The target was a bacterial XRE family transcriptional regulator.

Target sequence: MTVMERFSIMLGMHSNREIIRTWGRQQLATDLGVPKERVRGWERWDSLPASYWRELLNKAPERNIDISGDLLIDIAARD

Starting nanobody (VHH), numbered sequentially along the chain: QVQLVESGGGLVQAGGSLRLSCAASGSIFSDSFMGWYRQAPGKQRELVAAILRDGLEFYADSVKGRFTISRDNAKNTVYLQMNSLKPGDTAVYYCNLNQMEGPRRIRYWGQGTQVTVSS

The two are predicted to dock like this:
Amino acid sequence: MTVMERFSIMLGMHSNREIIRTWGRQQLATDLGVPKERVRGWERWDSLPASYWRELLNKAPERNIDISGDLLIDIAARD
Amino acid sequence: QVQLVESGGGLVQAGGSLRLSCAASGSIFSDSFMGWYRQAPGKQRELVAAILRDGLEFYADSVKGRFTISRDNAKNTVYLQMNSLKPGDTAVYYCNLNQMEGPRRIRYWGQGTQVTVSS
Repeated sequence: MTVMERFSIMLGMHSNREIIRTWGRQQLATDLGVPKERVRGWERWDSLPASYWRELLNKAPERNIDISGDLLIDIAARD
Repeated sequence: QVQLVESGGGLVQAGGSLRLSCAASGSIFSDSFMGWYRQAPGKQRELVAAILRDGLEFYADSVKGRFTISRDNAKNTVYLQMNSLKPGDTAVYYCNLNQMEGPRRIRYWGQGTQVTVSS
């Protein structure tokens, strides 16, 4: 993945749904130890329970996904 | 339903300290998190700090090293210790509780408490 491609992906992550799509539903379900159907529900409702955020942030570097606590908080705070 | 009650605001000289408290009551779930936002006149509300129930803390860059968020889960209360206050910290500070209620993320806000830092 080029620097331009990573920059483009990072610019597109403005929602929980976009984070889930970038991670991939199957991979995220495996990484968090939850059924894929649960991740699909999170994507449908554009939500990601805060109880999973520590594990999400711990594993994001392993997937070369640039998310932060500030991003997760900002997304959750929007109407 | 959830109610939030802030306290601890006031007037303080630059370099001083204040401690804000926010007590939450009502139907509070295990995935909830709480935090503080602030809004100065003519500016948008901005995150100051947030804390998850497992103790994970988040801070805005502008307050890192000066402010500390903490919580008492037994009382459903969060605290914001604000040290080395600057005139730029002057704002109304709002407590926030955020949780999943079924499939929806629901946000609760306190009434706000004024913090004024004089030079």

All structures and binding effects described here were predicted by computation, and none was measured in a laboratory.

## Variant 1: L56E and R107Y

Together, L56E and R107Y were predicted to destabilize the complex greatly relative to the starting design, which remained the running best. In the binder, Leu56 of CDR2 had rested against target Arg54. Arg107 of CDR3 had hydrogen-bonded to the backbone of target Ala76 and Arg78 and touched Ala77 and Asp79, at the target's C-terminus. The variant could not be placed reliably on the target, so its contacts were unknown and neither substitution could be blamed alone.

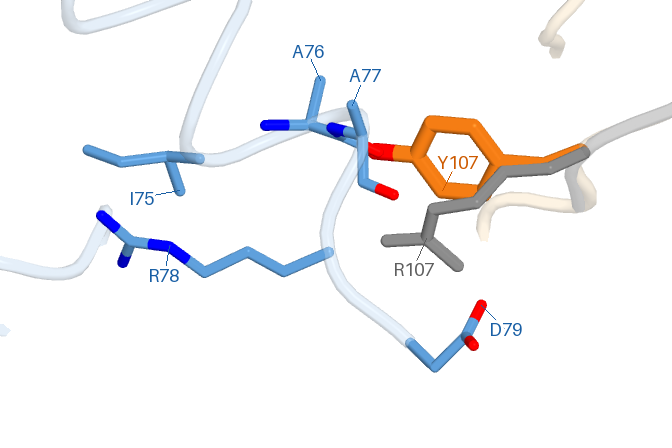
R107Y laid onto the earlier design's pose near target Ala76 to Asp79, with the old side chain in gray, the new one in orange and target residues in blue. Dashes in these pictures mark polar contacts in a single prediction; some don't hold up in repeat predictions, and the text doesn't count them.

## Variant 2: G55V and P103V

The pair G55V and P103V came out far behind in the prediction and was dropped. Binder Gly55 in CDR2 had only grazed target Arg54, while Pro103 in CDR3 had leaned on target Trp45. No dependable binding arrangement emerged for the variant. Glycine and proline both shape loop backbones, so the valines may have disturbed either loop.

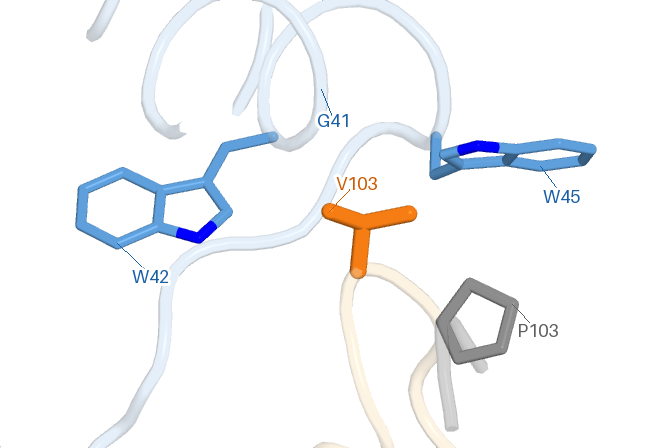
P103V beside target Gly41, Trp42 and Trp45.

## Variant 3: R107W

On its own, R107W was computed to be highly unfavorable, and it was not kept. The model gave no trustworthy position for this binder. Tryptophan is rigid and bulky, and it probably could not reproduce the hydrogen bonds that the flexible arginine had made to the backbone of target Ala76 and Arg78.

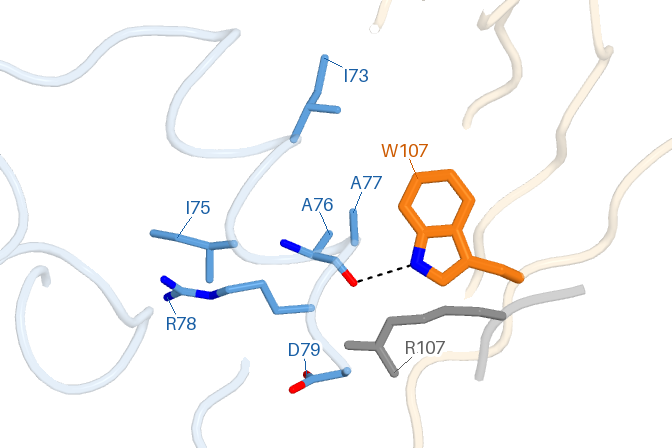
R107W with target Ile73 and the stretch from Ile75 to Asp79.

## Variant 4: L56E and R105W

For L56E combined with R105W, the predicted effect was strongly negative, leaving the running best unchanged. Binder Arg105 in CDR3 had hydrogen-bonded to the backbone of target Leu48 and lain against Ala76, and binder Leu56 had contacted target Arg54. A glutamate near that arginine might look attractive, but neither this variant nor the earlier one with L56E yielded a reliable complex. Each also removed a CDR3 arginine, so the glutamate's own effect was unresolved.

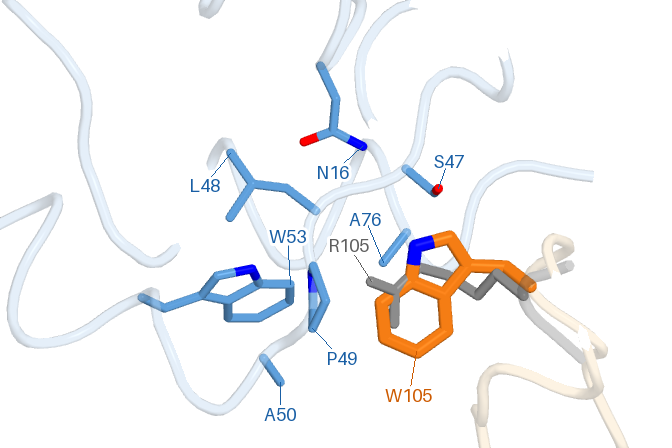
R105W among target Ser47, Leu48, Pro49, Trp53 and Ala76.

## Variant 5: D54Y

With D54Y, the nanobody was predicted to bind much worse, so the aspartate stayed. Binder Asp54 in CDR2 had formed a salt bridge with target Arg54 and a hydrogen bond to it through its own backbone. The tyrosine variant's placement was too uncertain to interpret. Loss of the charge pair was a plausible cause, although the ring's bulk could also have mattered.

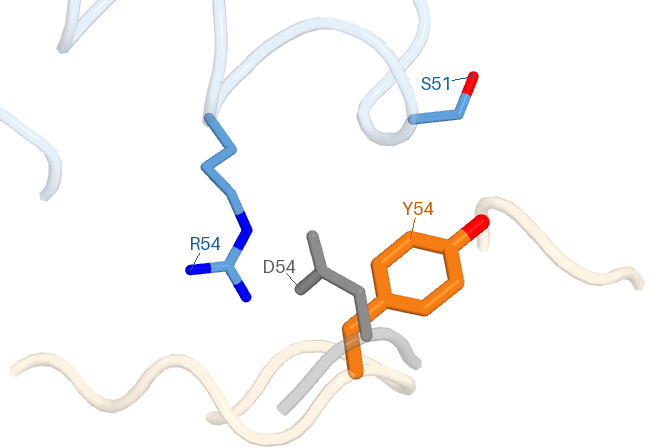
D54Y next to target Ser51 and Arg54.

## Variant 6: P103H and R107F

P103H with R107F came out behind in the prediction and was set aside. Binder His103 kept proline's contact with target Trp45 and added a hydrogen bond to it. Binder Phe107 lay against target Ala76, Ala77 and Asp79, but its ring could not replace arginine's hydrogen bonds to the backbone.

Elsewhere, binder Asn98 and Arg105 lost their hydrogen bonds to the target backbone, and binder Phe33 lost touch with target Ala76. These losses appeared to outweigh the new bond to Trp45.

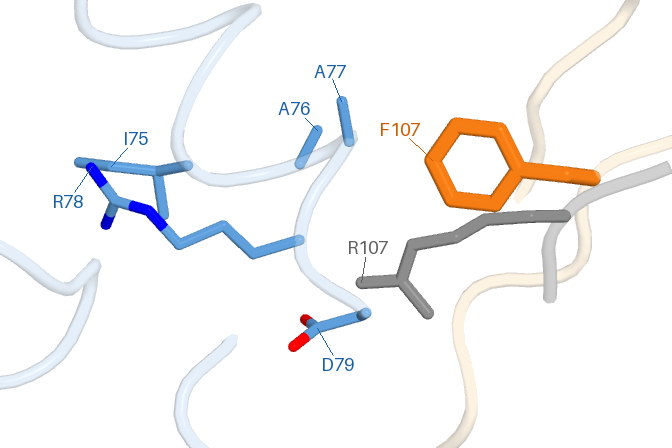
R107F alongside target residues Ile75 to Asp79.

## Variant 7: L52Y and R105S

The combination of L52Y and R105S was computed to be very unfavorable, and the starting design remained the running best. Binder Leu52 in CDR2 had sat against target Trp53, and binder Arg105 had reached target Leu48 and Ala76. Crowding by tyrosine and the short reach of serine were both possible causes, but there was no credible model of the complex to distinguish them.

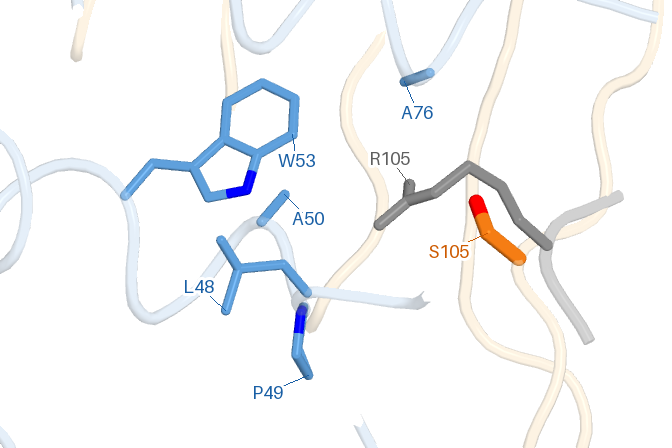
R105S near target Leu48, Pro49, Ala50, Trp53 and Ala76.

## Variant 8: P103F and R107N

P103F and R107N together were predicted to stabilize the complex, and this variant became the running best. Where proline had met only target Trp45, binder Phe103 spread across Gly41, Trp42 and Trp45 of a target helix, and its backbone hydrogen-bonded to target Ser47. Binder Asn107 gave up most of arginine's contacts but preserved the hydrogen bond to the backbone of target Ala76.

A reasonable reading was that the phenyl ring suited the tryptophan-rich surface while the small amide retained a useful polar link. Neither substitution was tested alone, so the credit belonged to the pair.

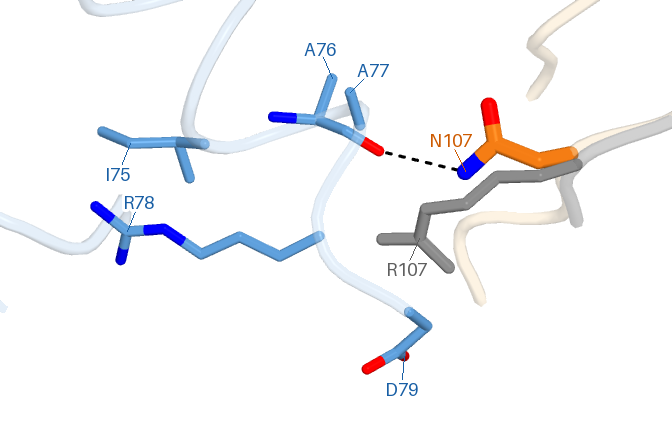
R107N with target Ile75, Ala76, Ala77, Arg78 and Asp79.

## Variant 9: R105T

The predicted effect of R105T was positive, and it was carried forward. In the running best, binder Arg105 had touched target Ala76 but no longer showed its original hydrogen bond to target Leu48. Threonine merely brushed target Ser47 and Ala76, so the contacts did not explain the gain. A long, charged side chain without its bonding partner may have cost more than it contributed.

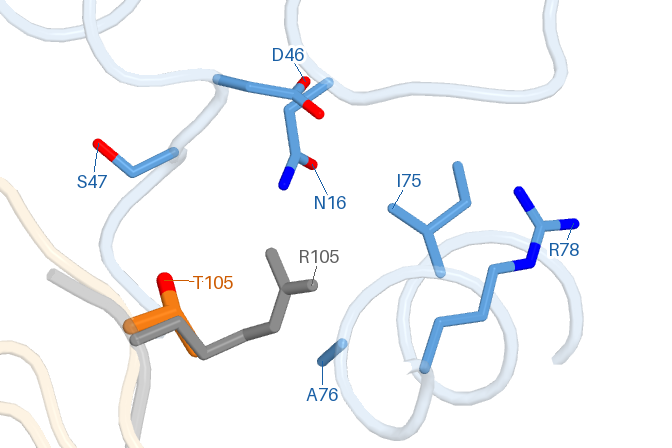
R105T in the vicinity of target Asp46, Ser47, Ala76 and Arg78.

## Variant 10: L56F

The L56F variant was predicted to bind worse than the running best, and leucine was retained. Binder Phe56 maintained the contact with target Arg54 and also reached target Leu57. The added contact did not account for the decline, though a rigid ring may have fitted this part of the helix less comfortably than leucine.

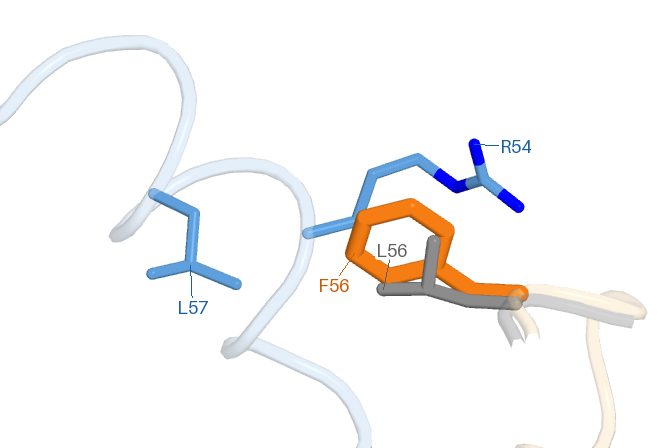
L56F beside target Arg54 and Leu57.

## Variant 11: F33K

F33K was predicted to destabilize the complex severely and was discarded. Binder Phe33 in CDR1 had nestled against target Trp53, Ile73 and Ala76. Lysine still reached Trp53 and Ile73 but not Ala76, and binder Asn98 and Asn107 both lost their hydrogen bonds to that alanine's backbone. Binder Phe58 also shifted from target Leu57 to Trp53. Putting a charge in place of a ring on this hydrophobic patch seemed to unsettle the surrounding interface.

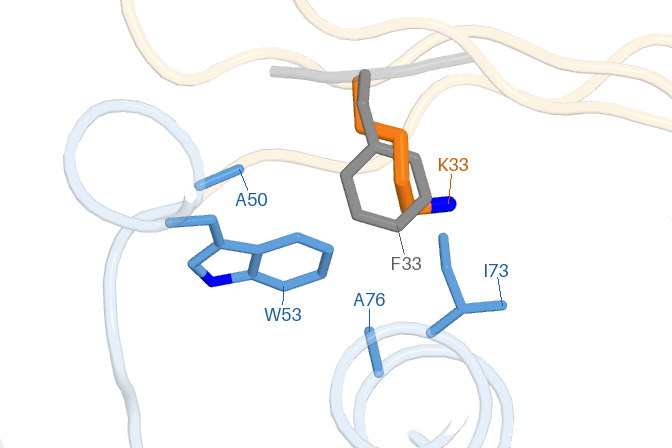
F33K among target Ala50, Trp53, Ile73 and Ala76.

## Variant 12: F58M

F58M was computed to be unfavorable, so the running best stood. Binder Phe58 in CDR2 had spanned target Leu57, Gly69 and Ile73, whereas methionine no longer reached Leu57. Binder Asp61 also ended up close to target Asp70. Both the reduced hydrophobic coverage and repulsion between these negative charges could have contributed.

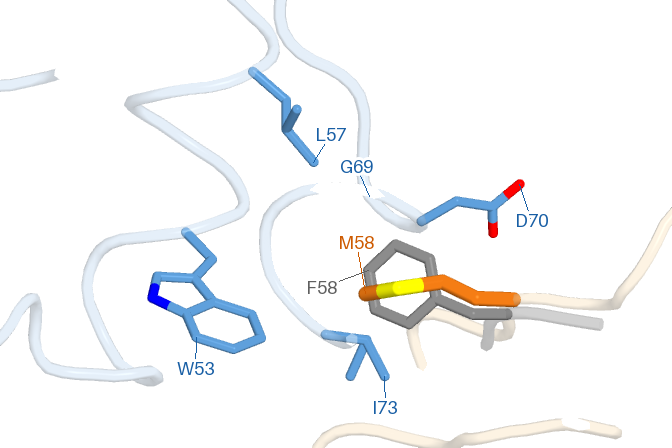
F58M with target Trp53, Leu57, Gly69, Asp70 and Ile73.

## Variant 13: M100W and T105N

The variant carrying M100W and T105N came out ahead in the prediction and took over as the running best. Binder Met100 in CDR3 had touched target Ser47 and Pro49. Tryptophan hydrogen-bonded to Ser47 and covered target Leu48, Pro49, Ala50, Trp53 and Ala76. Binder Asn105 settled against target Ala76 and bonded to its backbone, where threonine had made only glancing contact.

Elsewhere, binder Asp31 gained contact with target Ser51, framework Tyr37 formed a hydrogen bond to target Asp74, and framework Leu47 reached target Asp70. Binder Asn98 lost its bond to the backbone of target Ala76. The indole, a broad nonpolar surface with a hydrogen-bond donor, seemed well matched to this site, but its contribution could not be separated from the asparagine's.

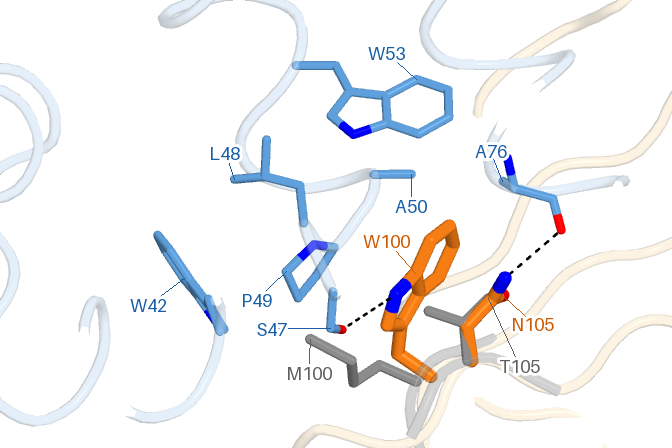
M100W and T105N with target Trp42, Ser47 to Ala50, Trp53 and Ala76.

## Variant 14: D31N and L52P

D31N plus L52P had a strongly negative predicted effect, and neither was kept. Binder Asp31 in CDR1 had lain against target Ser51, hydrogen-bonding to its side chain and to the backbone of target Ala50 and Ser51. Asparagine retained only the bonds to Ser51. At binder position 52, proline gave up leucine's contact with target Trp53 and scarcely reached target Ala50.

Proline may also have distorted CDR2. Both variants that replaced Leu52 fell far behind in the prediction, but each carried a second substitution.

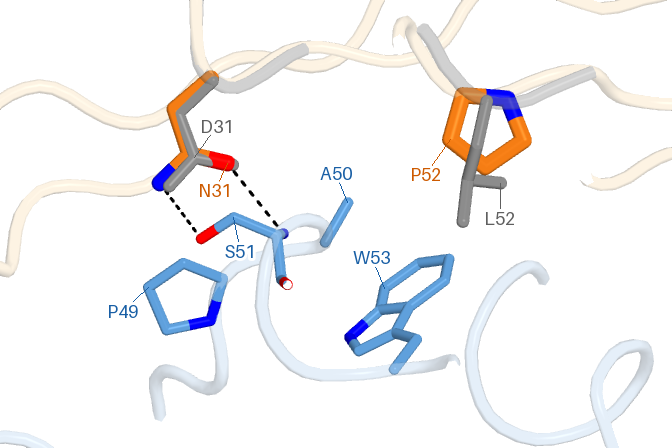
D31N and L52P near target Pro49, Ala50, Ser51 and Trp53.

## Variant 15: F103G

After F103G, the nanobody was predicted to bind far worse, and phenylalanine stayed. Glycine only skimmed target Trp45 and Ser47, giving up the ring's coverage of Gly41, Trp42 and Trp45 and the backbone hydrogen bond to Ser47. Binder Trp100 gained packing against target Trp42 and Ser47 but lost its hydrogen bond to the serine, and binder Tyr37 lost its bond to target Asp74.

This single substitution showed how much the modelled complex depended on Phe103, probably for both aromatic packing and a well-positioned CDR3.

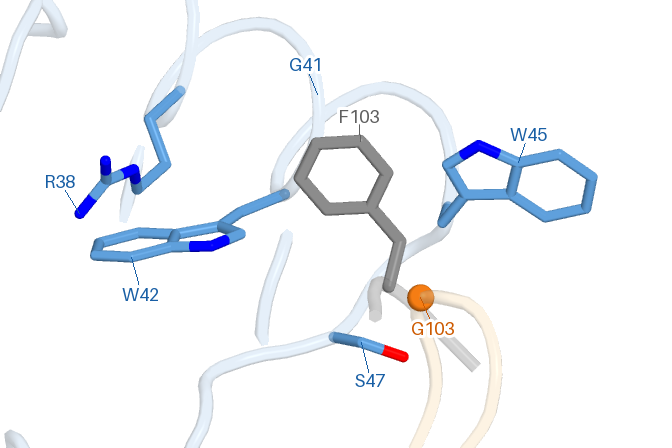
F103G beside target Arg38, Gly41, Trp42, Trp45 and Ser47.

## Variant 16: N98S

N98S was computed to be favorable and joined the running best. Binder Asn98 in CDR3 had rested against target Ala76, having already lost its hydrogen bond there. Serine hardly reached that alanine, and binder Asn105 lost its own bond to the alanine's backbone. The contacts therefore did not explain the improvement, although a smaller residue may have eased crowding near binder Trp100.

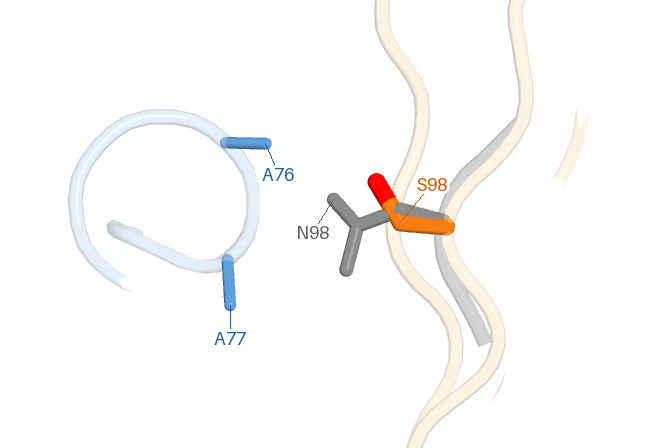
N98S next to target Ala76 and Ala77.

## The resulting design

Variant 16 was the overall best and came out far ahead of the starting design in the prediction, with a confidently modelled interface. It differed from the start by N98S, M100W, P103F, R105N and R107N, all in CDR3.

Final sequence: QVQLVESGGGLVQAGGSLRLSCAASGSIFSDSFMGWYRQAPGKQRELVAAILRDGLEFYADSVKGRFTISRDNAKNTVYLQMNSLKPGDTAVYYCNLSQWEGFRNINYWGQGTQVTVSS

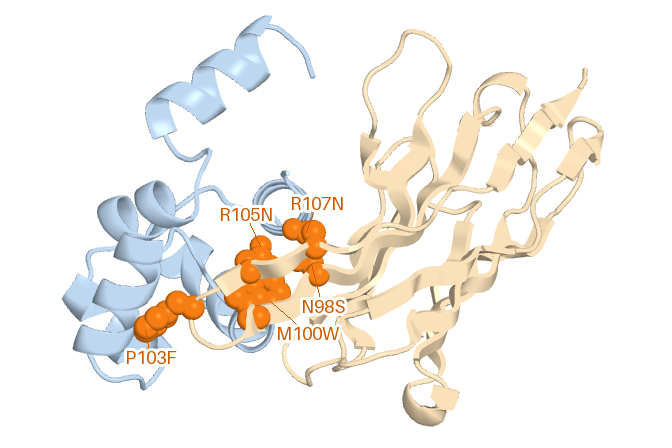
The whole final complex, with the target in pale blue, the binder in pale orange and the side chains that differ from the start as orange spheres.

## What the predictions favored

The predictions favored hydrophobic coverage of target Trp53, Leu57, Ile73 and Ala76. Binder Phe33 and Phe58 each did better than the replacement tried, and Leu52 and Trp100 helped cover this surface. Framework Tyr37, Leu47 and Trp109 lined the target's C-terminal helix but were never varied. In CDR3, the best design used large aromatics: phenylalanine at 103 against target Trp42 and Trp45, and tryptophan at 100, introduced along with Asn105, across the target's Ser47 to Pro49 loop.

The favored polar contacts were binder Asp54 paired with target Arg54, binder Asp31 bonded to target Ala50 and Ser51, and a hydrogen-bond donor such as asparagine at binder position 107 for the backbone of target Ala76. Once CDR3 had been reshaped, binder positions 98 and 105 were well served by small polar side chains making little contact.

The predictions argued against aromatics at binder positions 54 and 107, lysine at 33, glycine at 103, phenylalanine at 56 and methionine at 58. Replacing binder Leu52 also looked risky, although that evidence came only from paired substitutions.